The target is an MmpS family membrane protein from Cytophagia, possibly a single domain of it.

Target sequence: MKALAITLITVLTFFTACSSDDDNQVQSKSRTLRYELTGNFSGSNSIAAYTTASGGTVTEQITSLPWNKEITFDSSVAGANLVVSGAGGSLGQQVTMVIKRGGNTLGTPITATVDMSGTFTISSPVIIF

Starting minibinder sequence: RAKQIARAFRKLLRKFFEQLREFSEFDPPIEGFEEPIMDLLQILEDVENDDDDDDDDEKVLKKLFKLLEDFMEEMQEDLQRVIRRRRRQ

Folding the sequences together gives this model.
């Protein structure tokens, strides 16, 4: 059948230095994500596409950094992601994305660097609830 | 400017599709999306490189945002389906 041998995986993998039982349980059950995008990108023509609270997608223009978005997802939503691309910047500028789940940083910050065409692209991992 | 926005849209769409393919892993691929997404990427590239200028940047941008949003919604539905399939395993 489909699913086959390849559908095994994937629970969220992250490591945390904190072993507090309460924090761990809250983090693993939280349905609230906060995306924080910072950096010195100077363009005004960036676009974010991300999963909405109801499981659809919205595209949103980003005209300046910092840009933050916080979403609490309905129970019917199985997972979420965010992809951002920007144009009109300068080579070497950097953009950093920090993701928080339940108020706690998820994983490590993600960075992207603007290329010779003045663009960057950065994305979250797929986050599973 | 419409050309910069089209460039950003094209890269965003390509990145999302790559993420969806990598997350769905090997097989089956995201059925039915590869050819239409390549067609959409070509339209966006044509806008990015076109020397028409225009006065109608707002109209072009509105159409591009609508087109991207509709297409991303379909890809998001597939992402949710793949995630649910993996969770049931």
């Amino acid at each position: 059948m489909k699913a086959l041998a390849i559908t095994l995986i994937t629970v969220l993998t992250f490591f945390t230095a904190c072993s507090s039982d309460d924090d761990n349980q809250v983090q693993s059950k939280s349905r609230t994500l906060r995306y924080e995008l910072t950096g010195n990108f100077s363009g005004s023509n960036s676009i974010a596409a991300y999963t909405t609270a109801s499981g659809g997608t919205v595209t949103e223009q980003i005209t300046s950094l910092p840009w933050n978005k916080e979403i609490t997802f309905d129970s019917s939503v199985a997972g979420a992601n965010l992809v951002v691309s920007g144009a009109g910047g300068s080579l070497g500028q950097q953009v950093t994305m920090v993701i928080k789940r339940g108020g706690n940083t998820l994983g490590t910050p993600i960075t992207a660097t603007v290329d010779m065409s003045g663009t960057f692209t950065i994305s979250s991992p797929v986050i599973i609830f | 400017r419409a050309k910069q926005i089209a460039r950003a849209f094209r890269k965003l769409l390509r990145k999302f599709f790559e993420q969806l393919r990598e997350f769905s892993e090997f097989d089956p691929p995201i059925e039915g999306f590869e050819e239409p997404i390549m067609d959409l990427l070509q339209i966006l590239e044509d806008v990015e490189n076109d020397d028409d200028d225009d006065d109608d940047d707002e109209k072009v941008l509105k159409k591009l945002f609508k087109l991207l949003e509709d297409f991303m919604e379909e890809m998001q539905e597939d992402l949710q389906r793949v995630i649910r399939r993996r969770r049931r395993q």

All structures and binding effects described here are computed, and none has been measured.

Taken on its own, I5V appears neutral for predicted binding. The binder's Ile5, in helix 1, rests against target Asn45, and valine keeps that contact despite being a carbon shorter. The starting sequence remains the best design so far.

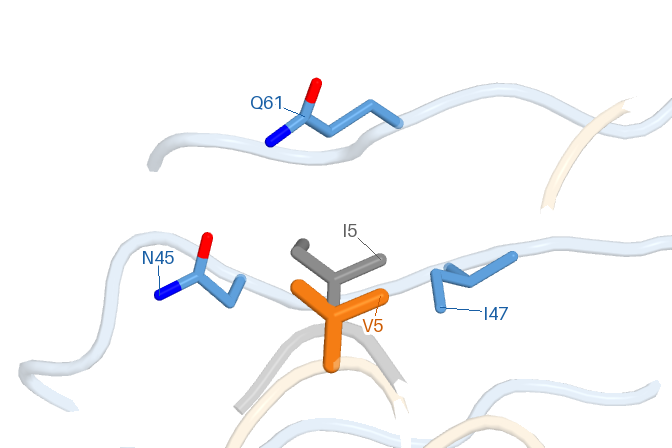
I5V near target Asn45 and Ile47, with the old side chain in gray, the new one in orange and target residues in blue. The close-ups each come from a single predicted structure, whose polar contacts are dashed; only those that persist from model to model count as bonds in the text.

The complex with the L12I, E25D and D27Y variant is predicted to be less tight than with the starting design. In helix 1, Leu12 lies across target Ile47, Ala48, Ala49 and Val83. Isoleucine trades the alanines for Val84 and Ser85, and the binder shifts. Branching near the backbone may fit this surface less well, although the two loop substitutions, which make little target contact, could also contribute. None is kept.

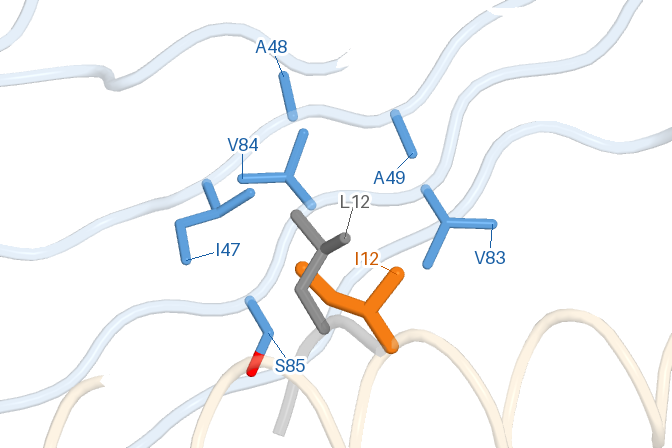
L12I among target Ile47, Ala49, Val83 and Ser85.

Combining K11R, F65H and R87Q is predicted to leave the binder better able to bind the target. Arg11 keeps the lysine's salt bridge to target Asp115 but drops its hydrogen bond to Thr119. In helix 3, His65 donates or accepts a hydrogen bond at target Thr59, which phenylalanine only grazed, and Gln87 preserves the bond to the backbone of target Phe129. The new histidine bond is a plausible contributor, though its effect is not isolated. All three are carried forward.

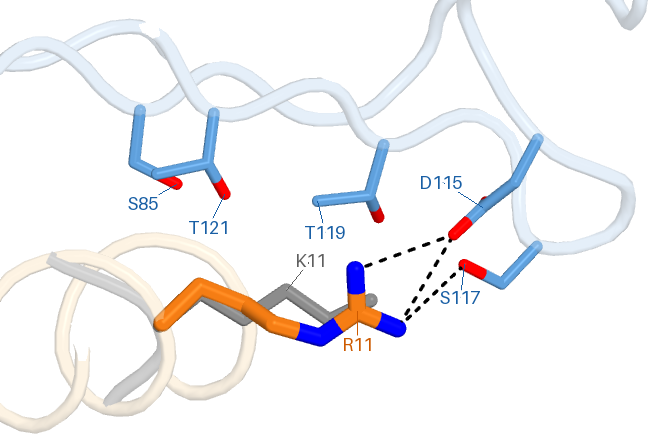
K11R beside target Asp115 and Thr119.

The thing to know about L12R with F23Y is that the pair greatly weakens the predicted interaction. No reliable binding arrangement emerges, so only the old contacts offer clues. Leu12 covers target Ile47, Ala49 and Val83, a greasy patch where a charge would probably be costly to bury. Tyr23 would add a hydroxyl to a ring lying on target Val126 and Ile128. Both are dropped.

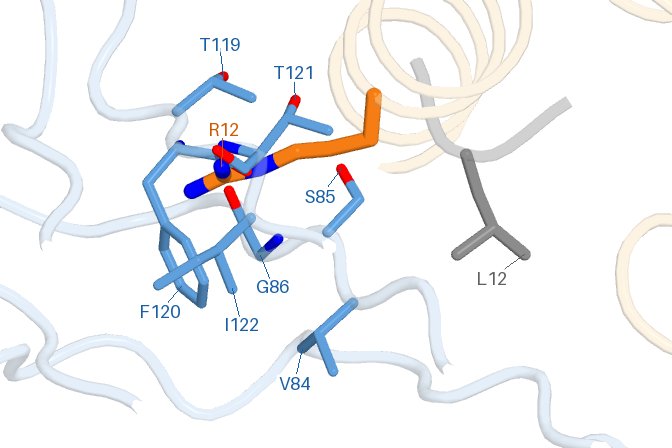
L12R near target Val84, Ser85 and Thr121, with the variant laid onto the earlier design's pose.

For the E69L, M72Y and Q87F variant, we'd expect much weaker binding than for the best design so far. The model cannot place this helix 3 variant with confidence. Leucine cannot replace Glu69's hydrogen bond to target Thr59, tyrosine may be too bulky where Met72 brushes target Ala49 and Thr57, and phenylalanine removes the polar side chain next to target Phe129. The set is discarded.

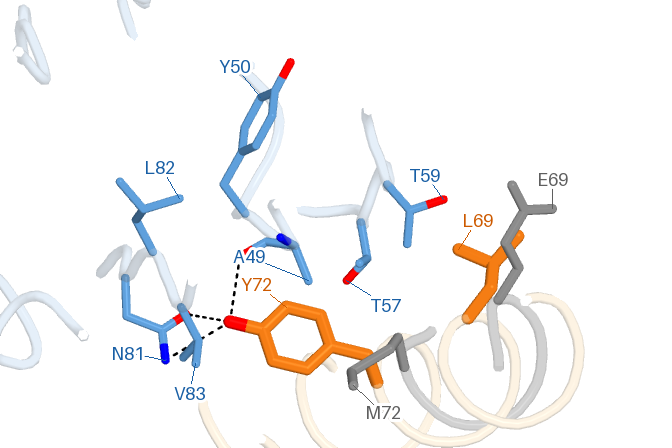
M72Y and E69L near target Ala49, Thr57 and Thr59.

Taken together, A8E, F23H and Q76G appear to strongly disfavor predicted binding. The binder's position is again uncertain. Glutamate puts a charge close to target Ser85, and histidine makes the contact with target Val126 and Ile128 more polar. Glycine removes Gln76's hydrogen bonds to target Thr51 and Thr57 and may loosen helix 3. Any of these could be responsible, and none is kept.

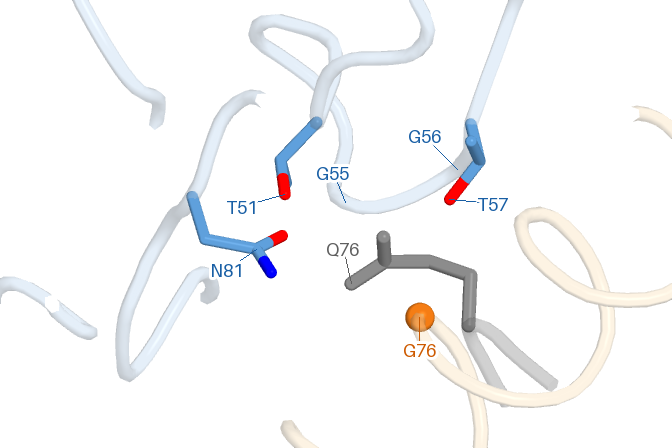
Q76G near target Thr51, Gly56 and Thr57.

The complex with the A8I variant is predicted to be tighter than with the best design so far. Ala8, in helix 1, offers only a backbone hydrogen bond to target Ser85, whereas isoleucine spreads over target Asn45, Ile47, Ser85, Gly86 and Ala87. This lone substitution suggests that alanine left room for a larger hydrophobic side chain to fill. Ile8 is carried forward.

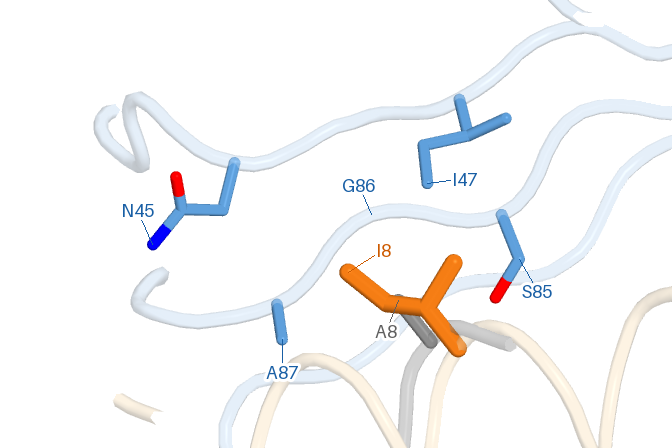
A8I against target Asn45, Ile47, Ser85, Gly86 and Ala87.

The Q4G, E73I and L79Q variant is predicted to be far less able to bind the target. It yields no trustworthy complex. Glycine gives up Gln4's hydrogen bond to target Asn45 and its packing on Ala87. Isoleucine replaces Glu73, which bonds to the backbone of target Thr57, and glutamine puts a polar group where Leu79 meets target Val126. These likely costs cannot be separated, and all three are dropped.

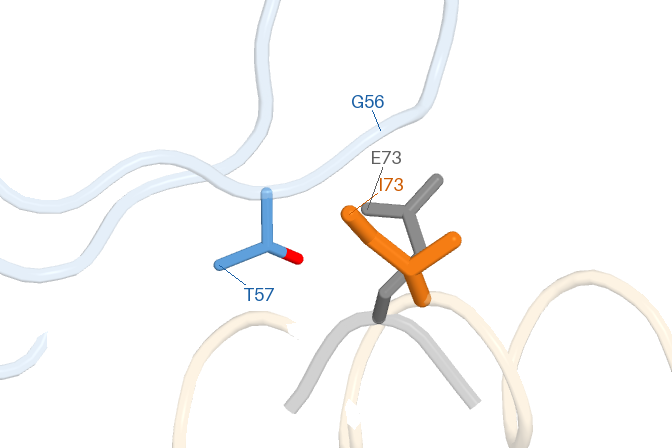
E73I beside target Gly56 and Thr57, with the variant laid onto the earlier design's pose.

The main point about R11F with Q19L is that they weaken the modelled interaction. Phe11 still touches target Thr119 but cannot form the salt bridge to Asp115. Leu19 loses the glutamine's hydrogen bonds to target Asn81 and the Ser124 backbone, and hardly reaches either. Helix 1 thus seems to give up polar pairings for little new packing. Neither is kept.

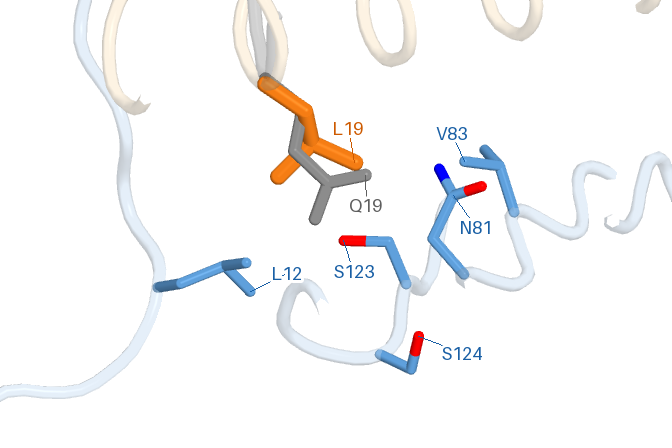
Q19L near target Asn81, Ser123 and Ser124, with the old binder laid onto the new pose.

For Q19R with E69K, we'd expect binding to fall far below that of the best design so far. Arg19 keeps the bond to the backbone of target Ser124 but exchanges Asn81 for Ser123. Lys69 loses the glutamate's hydrogen bond to target Thr59, and the binder's Gln76 lets go of target Asn81. The losses at Thr59 and Asn81, or the added positive charge, may account for the drop. Both are discarded.

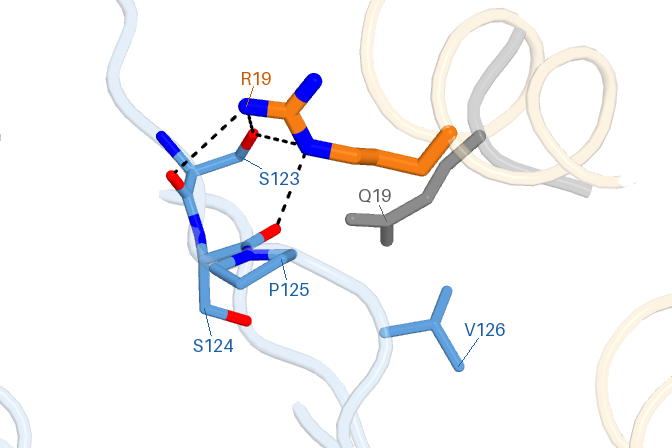
Q19R beside target Ser123 and Ser124, with the old binder laid onto the new pose.

As a group, Q4M, I5M and Q76M appear to favor predicted binding. Met4 trades a hydrogen bond to target Asn45 for packing along Asn45, Ala87 and Gly88. Met5 reaches target Ile47, where Ile5 by now has no steady contact. Met76 rests on target Thr51, giving up the glutamine's bonds to Thr51, Thr57 and Asn81. Flexible nonpolar packing may outweigh bonds that have to compete with water, though no single methionine can be credited. All three are carried forward.

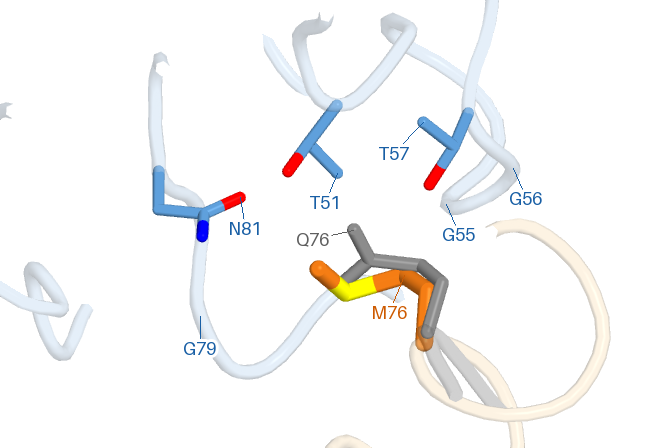
Q76M near target Thr51, Thr57 and Asn81.

The complex with the L12A, F16I and E73D variant is predicted to be much looser than with the best design so far. Ala12 loses target Ile47 and Val84 and only skims Val83 and Ser85. Ile16 touches target Val83 instead of Thr57, while Asp73 keeps the bond to the Thr57 backbone and adds one to its side chain. A gap under the middle of helix 1 is the likeliest explanation. The set is dropped.

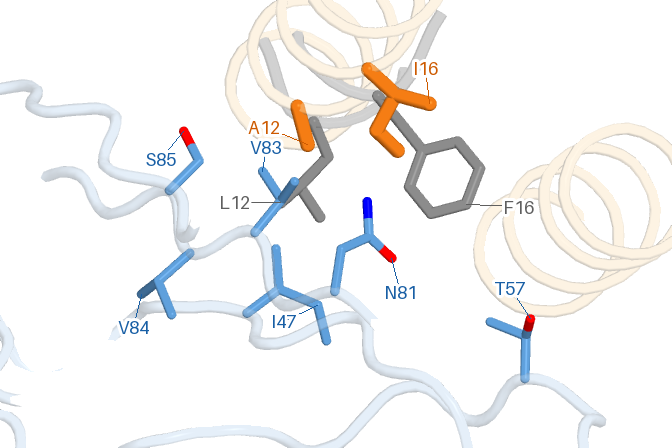
L12A and F16I near target Ile47, Thr57, Val83 and Ser85.

The M72A variant is predicted to be less able to bind the target. Met72 now reaches from helix 3 to target Ala49 and Thr57, while alanine touches only Thr57. The methionine's length probably helps cover this strand surface, and Met72 stays.

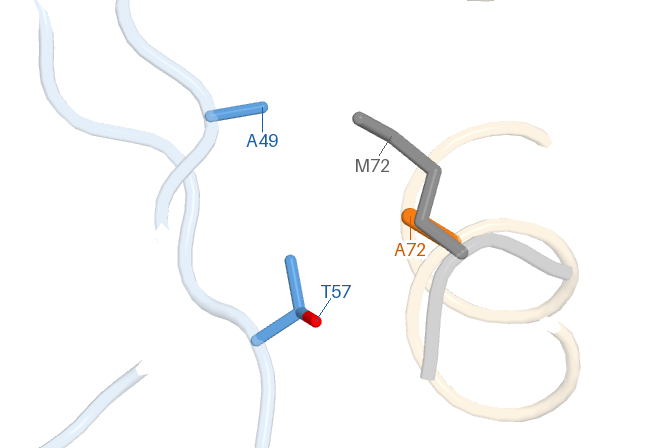
M72A beside target Ala49 and Thr57.

What matters about F16Y, F23L and E73D is that together they weaken the predicted interaction. Tyr16 adds a hydrogen bond to target Thr57, and Asp73 makes the same contacts as glutamate. Leu23 holds on to target Val126 but no longer reaches Ile128. That lost hydrophobic cover is a plausible cost, though it is not tested alone. None is kept.

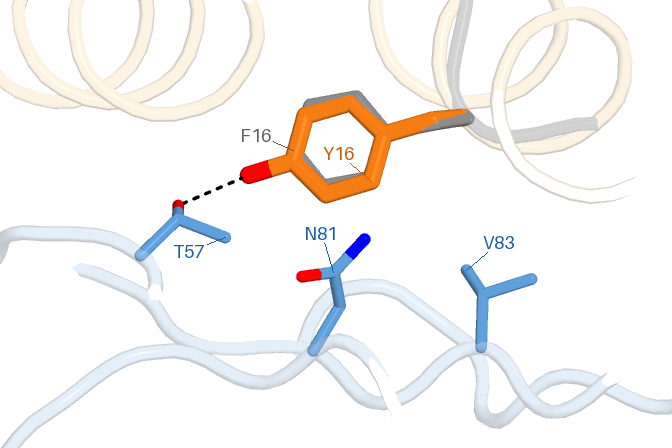
F16Y near target Thr57, Asn81 and Val83.

For the R1K, I8Q and L79F variant, we'd expect far weaker binding than for the best design so far. Position 1 has no steady target contact with either residue, and Phe79 meets target Val126 as leucine did. Gln8 forms hydrogen bonds to target Asn45 and Ser85 but loses the packing on Ile47 and Gly86, and the binder's Met4 slips off target Ala87 and Gly88. This fits a preference for nonpolar bulk at position 8, although the larger Phe79 may also matter. All three are dropped.

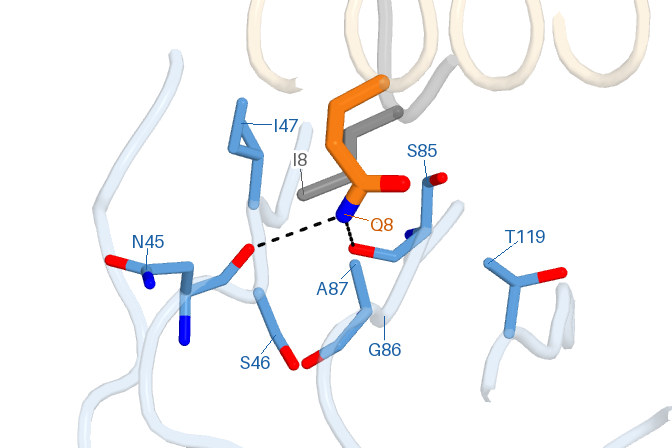
I8Q among target Asn45, Ile47, Ser85 and Ala87.

Taken on its own, F16Y appears to make little difference to predicted binding. Tyrosine hydrogen-bonds to target Thr57 and touches Val83, while the binder's Phe9 loses target Ile47, so gains and losses may cancel. The earlier decline with F16Y therefore more likely comes from F23L, E73D or the combination. Phe16 stays.

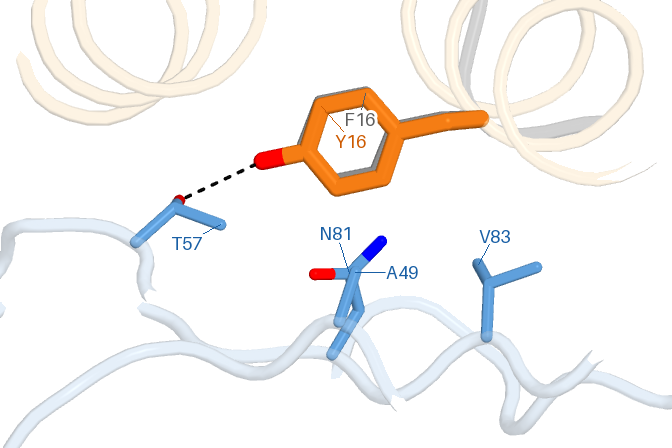
F16Y alongside target Ala49, Thr57 and Val83.

The complex with the R11V and H65F variant is predicted to be less tight than with the best design so far. Val11 settles on target Ser85 and Thr121 without the salt bridge to Asp115. Phe65 touches target Thr59 but cannot hydrogen-bond to it. As in the round with R11F, nonpolar contact seems a poor replacement for these polar pairings. Neither is kept.

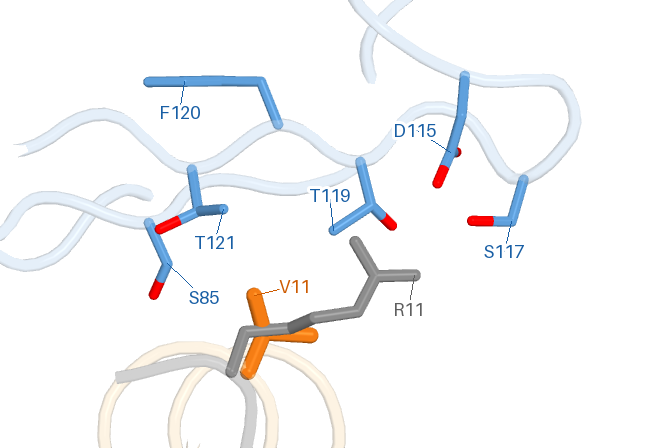
R11V near target Ser85, Asp115 and Thr121.

The F9L and E77R variant is predicted to be better able to bind the target. Leu9 lies on target Ile47 just as phenylalanine did. Arg77, in helix 3, comes lightly against target Ser54, Gly55 and Gly56, where glutamate had no steady contact. The binder's Leu12 picks up target Ala49 and its Met76 picks up target Gly56, hinting at closer seating, but these small changes do not clearly explain the gain. Both are kept.

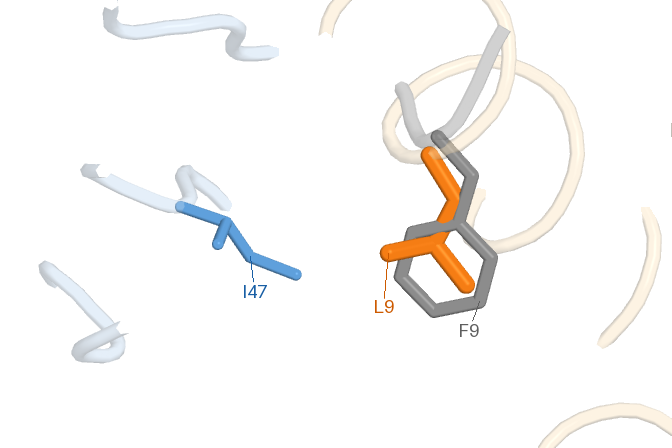
F9L against target Ile47.

This design is the best overall, with a confidently modelled interface and much stronger predicted binding than the start. It carries Q4M, I5M, A8I, F9L, K11R, F65H, Q76M, E77R and R87Q.

Final sequence: RAKMMARILRRLLRKFFEQLREFSEFDPPIEGFEEPIMDLLQILEDVENDDDDDDDDEKVLKKLHKLLEDFMEEMMRDLQRVIRRRQRQ

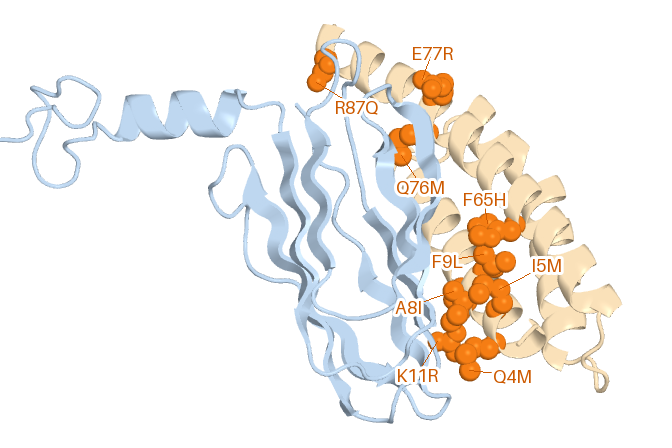
The final complex, with the target in pale blue, the binder in pale orange and side chains that differ from the start as orange spheres.

The predictions favor two helices laid across the target's strands, with nonpolar side chains covering its exposed hydrophobic and small residues. On helix 1, the clearest case is Ile8, over target Ile47 and Ser85 to Ala87. It works alongside Met4, Met5 and Leu9, with Leu12 spanning target Ile47 to Val83, an aromatic ring at position 16, and Phe23 on target Val126 and Ile128. On helix 3, position 72 favors methionine over alanine against target Ala49, Met76 covers target Thr51, and Leu79 and Ile83 meet the target's Val126 and Ile128.

Around this packing, the predictions favor matched polar partners: a positive residue at position 11 for target Asp115, Gln19 for target Asn81 and the Ser124 backbone, and His65 and Glu69 for target Thr59. The binder's Glu73, Gln80, Arg84 and Gln87 bond to target backbone in the final model.

They argue against shrinking position 12 or 72, putting charged or polar groups at 8, 12 or 23, and removing the polar partners at 11, 19, 65 or 69, though most of this evidence comes from combined substitutions. An extra hydrogen bond does not by itself promise better predicted binding, especially where it displaces close nonpolar packing.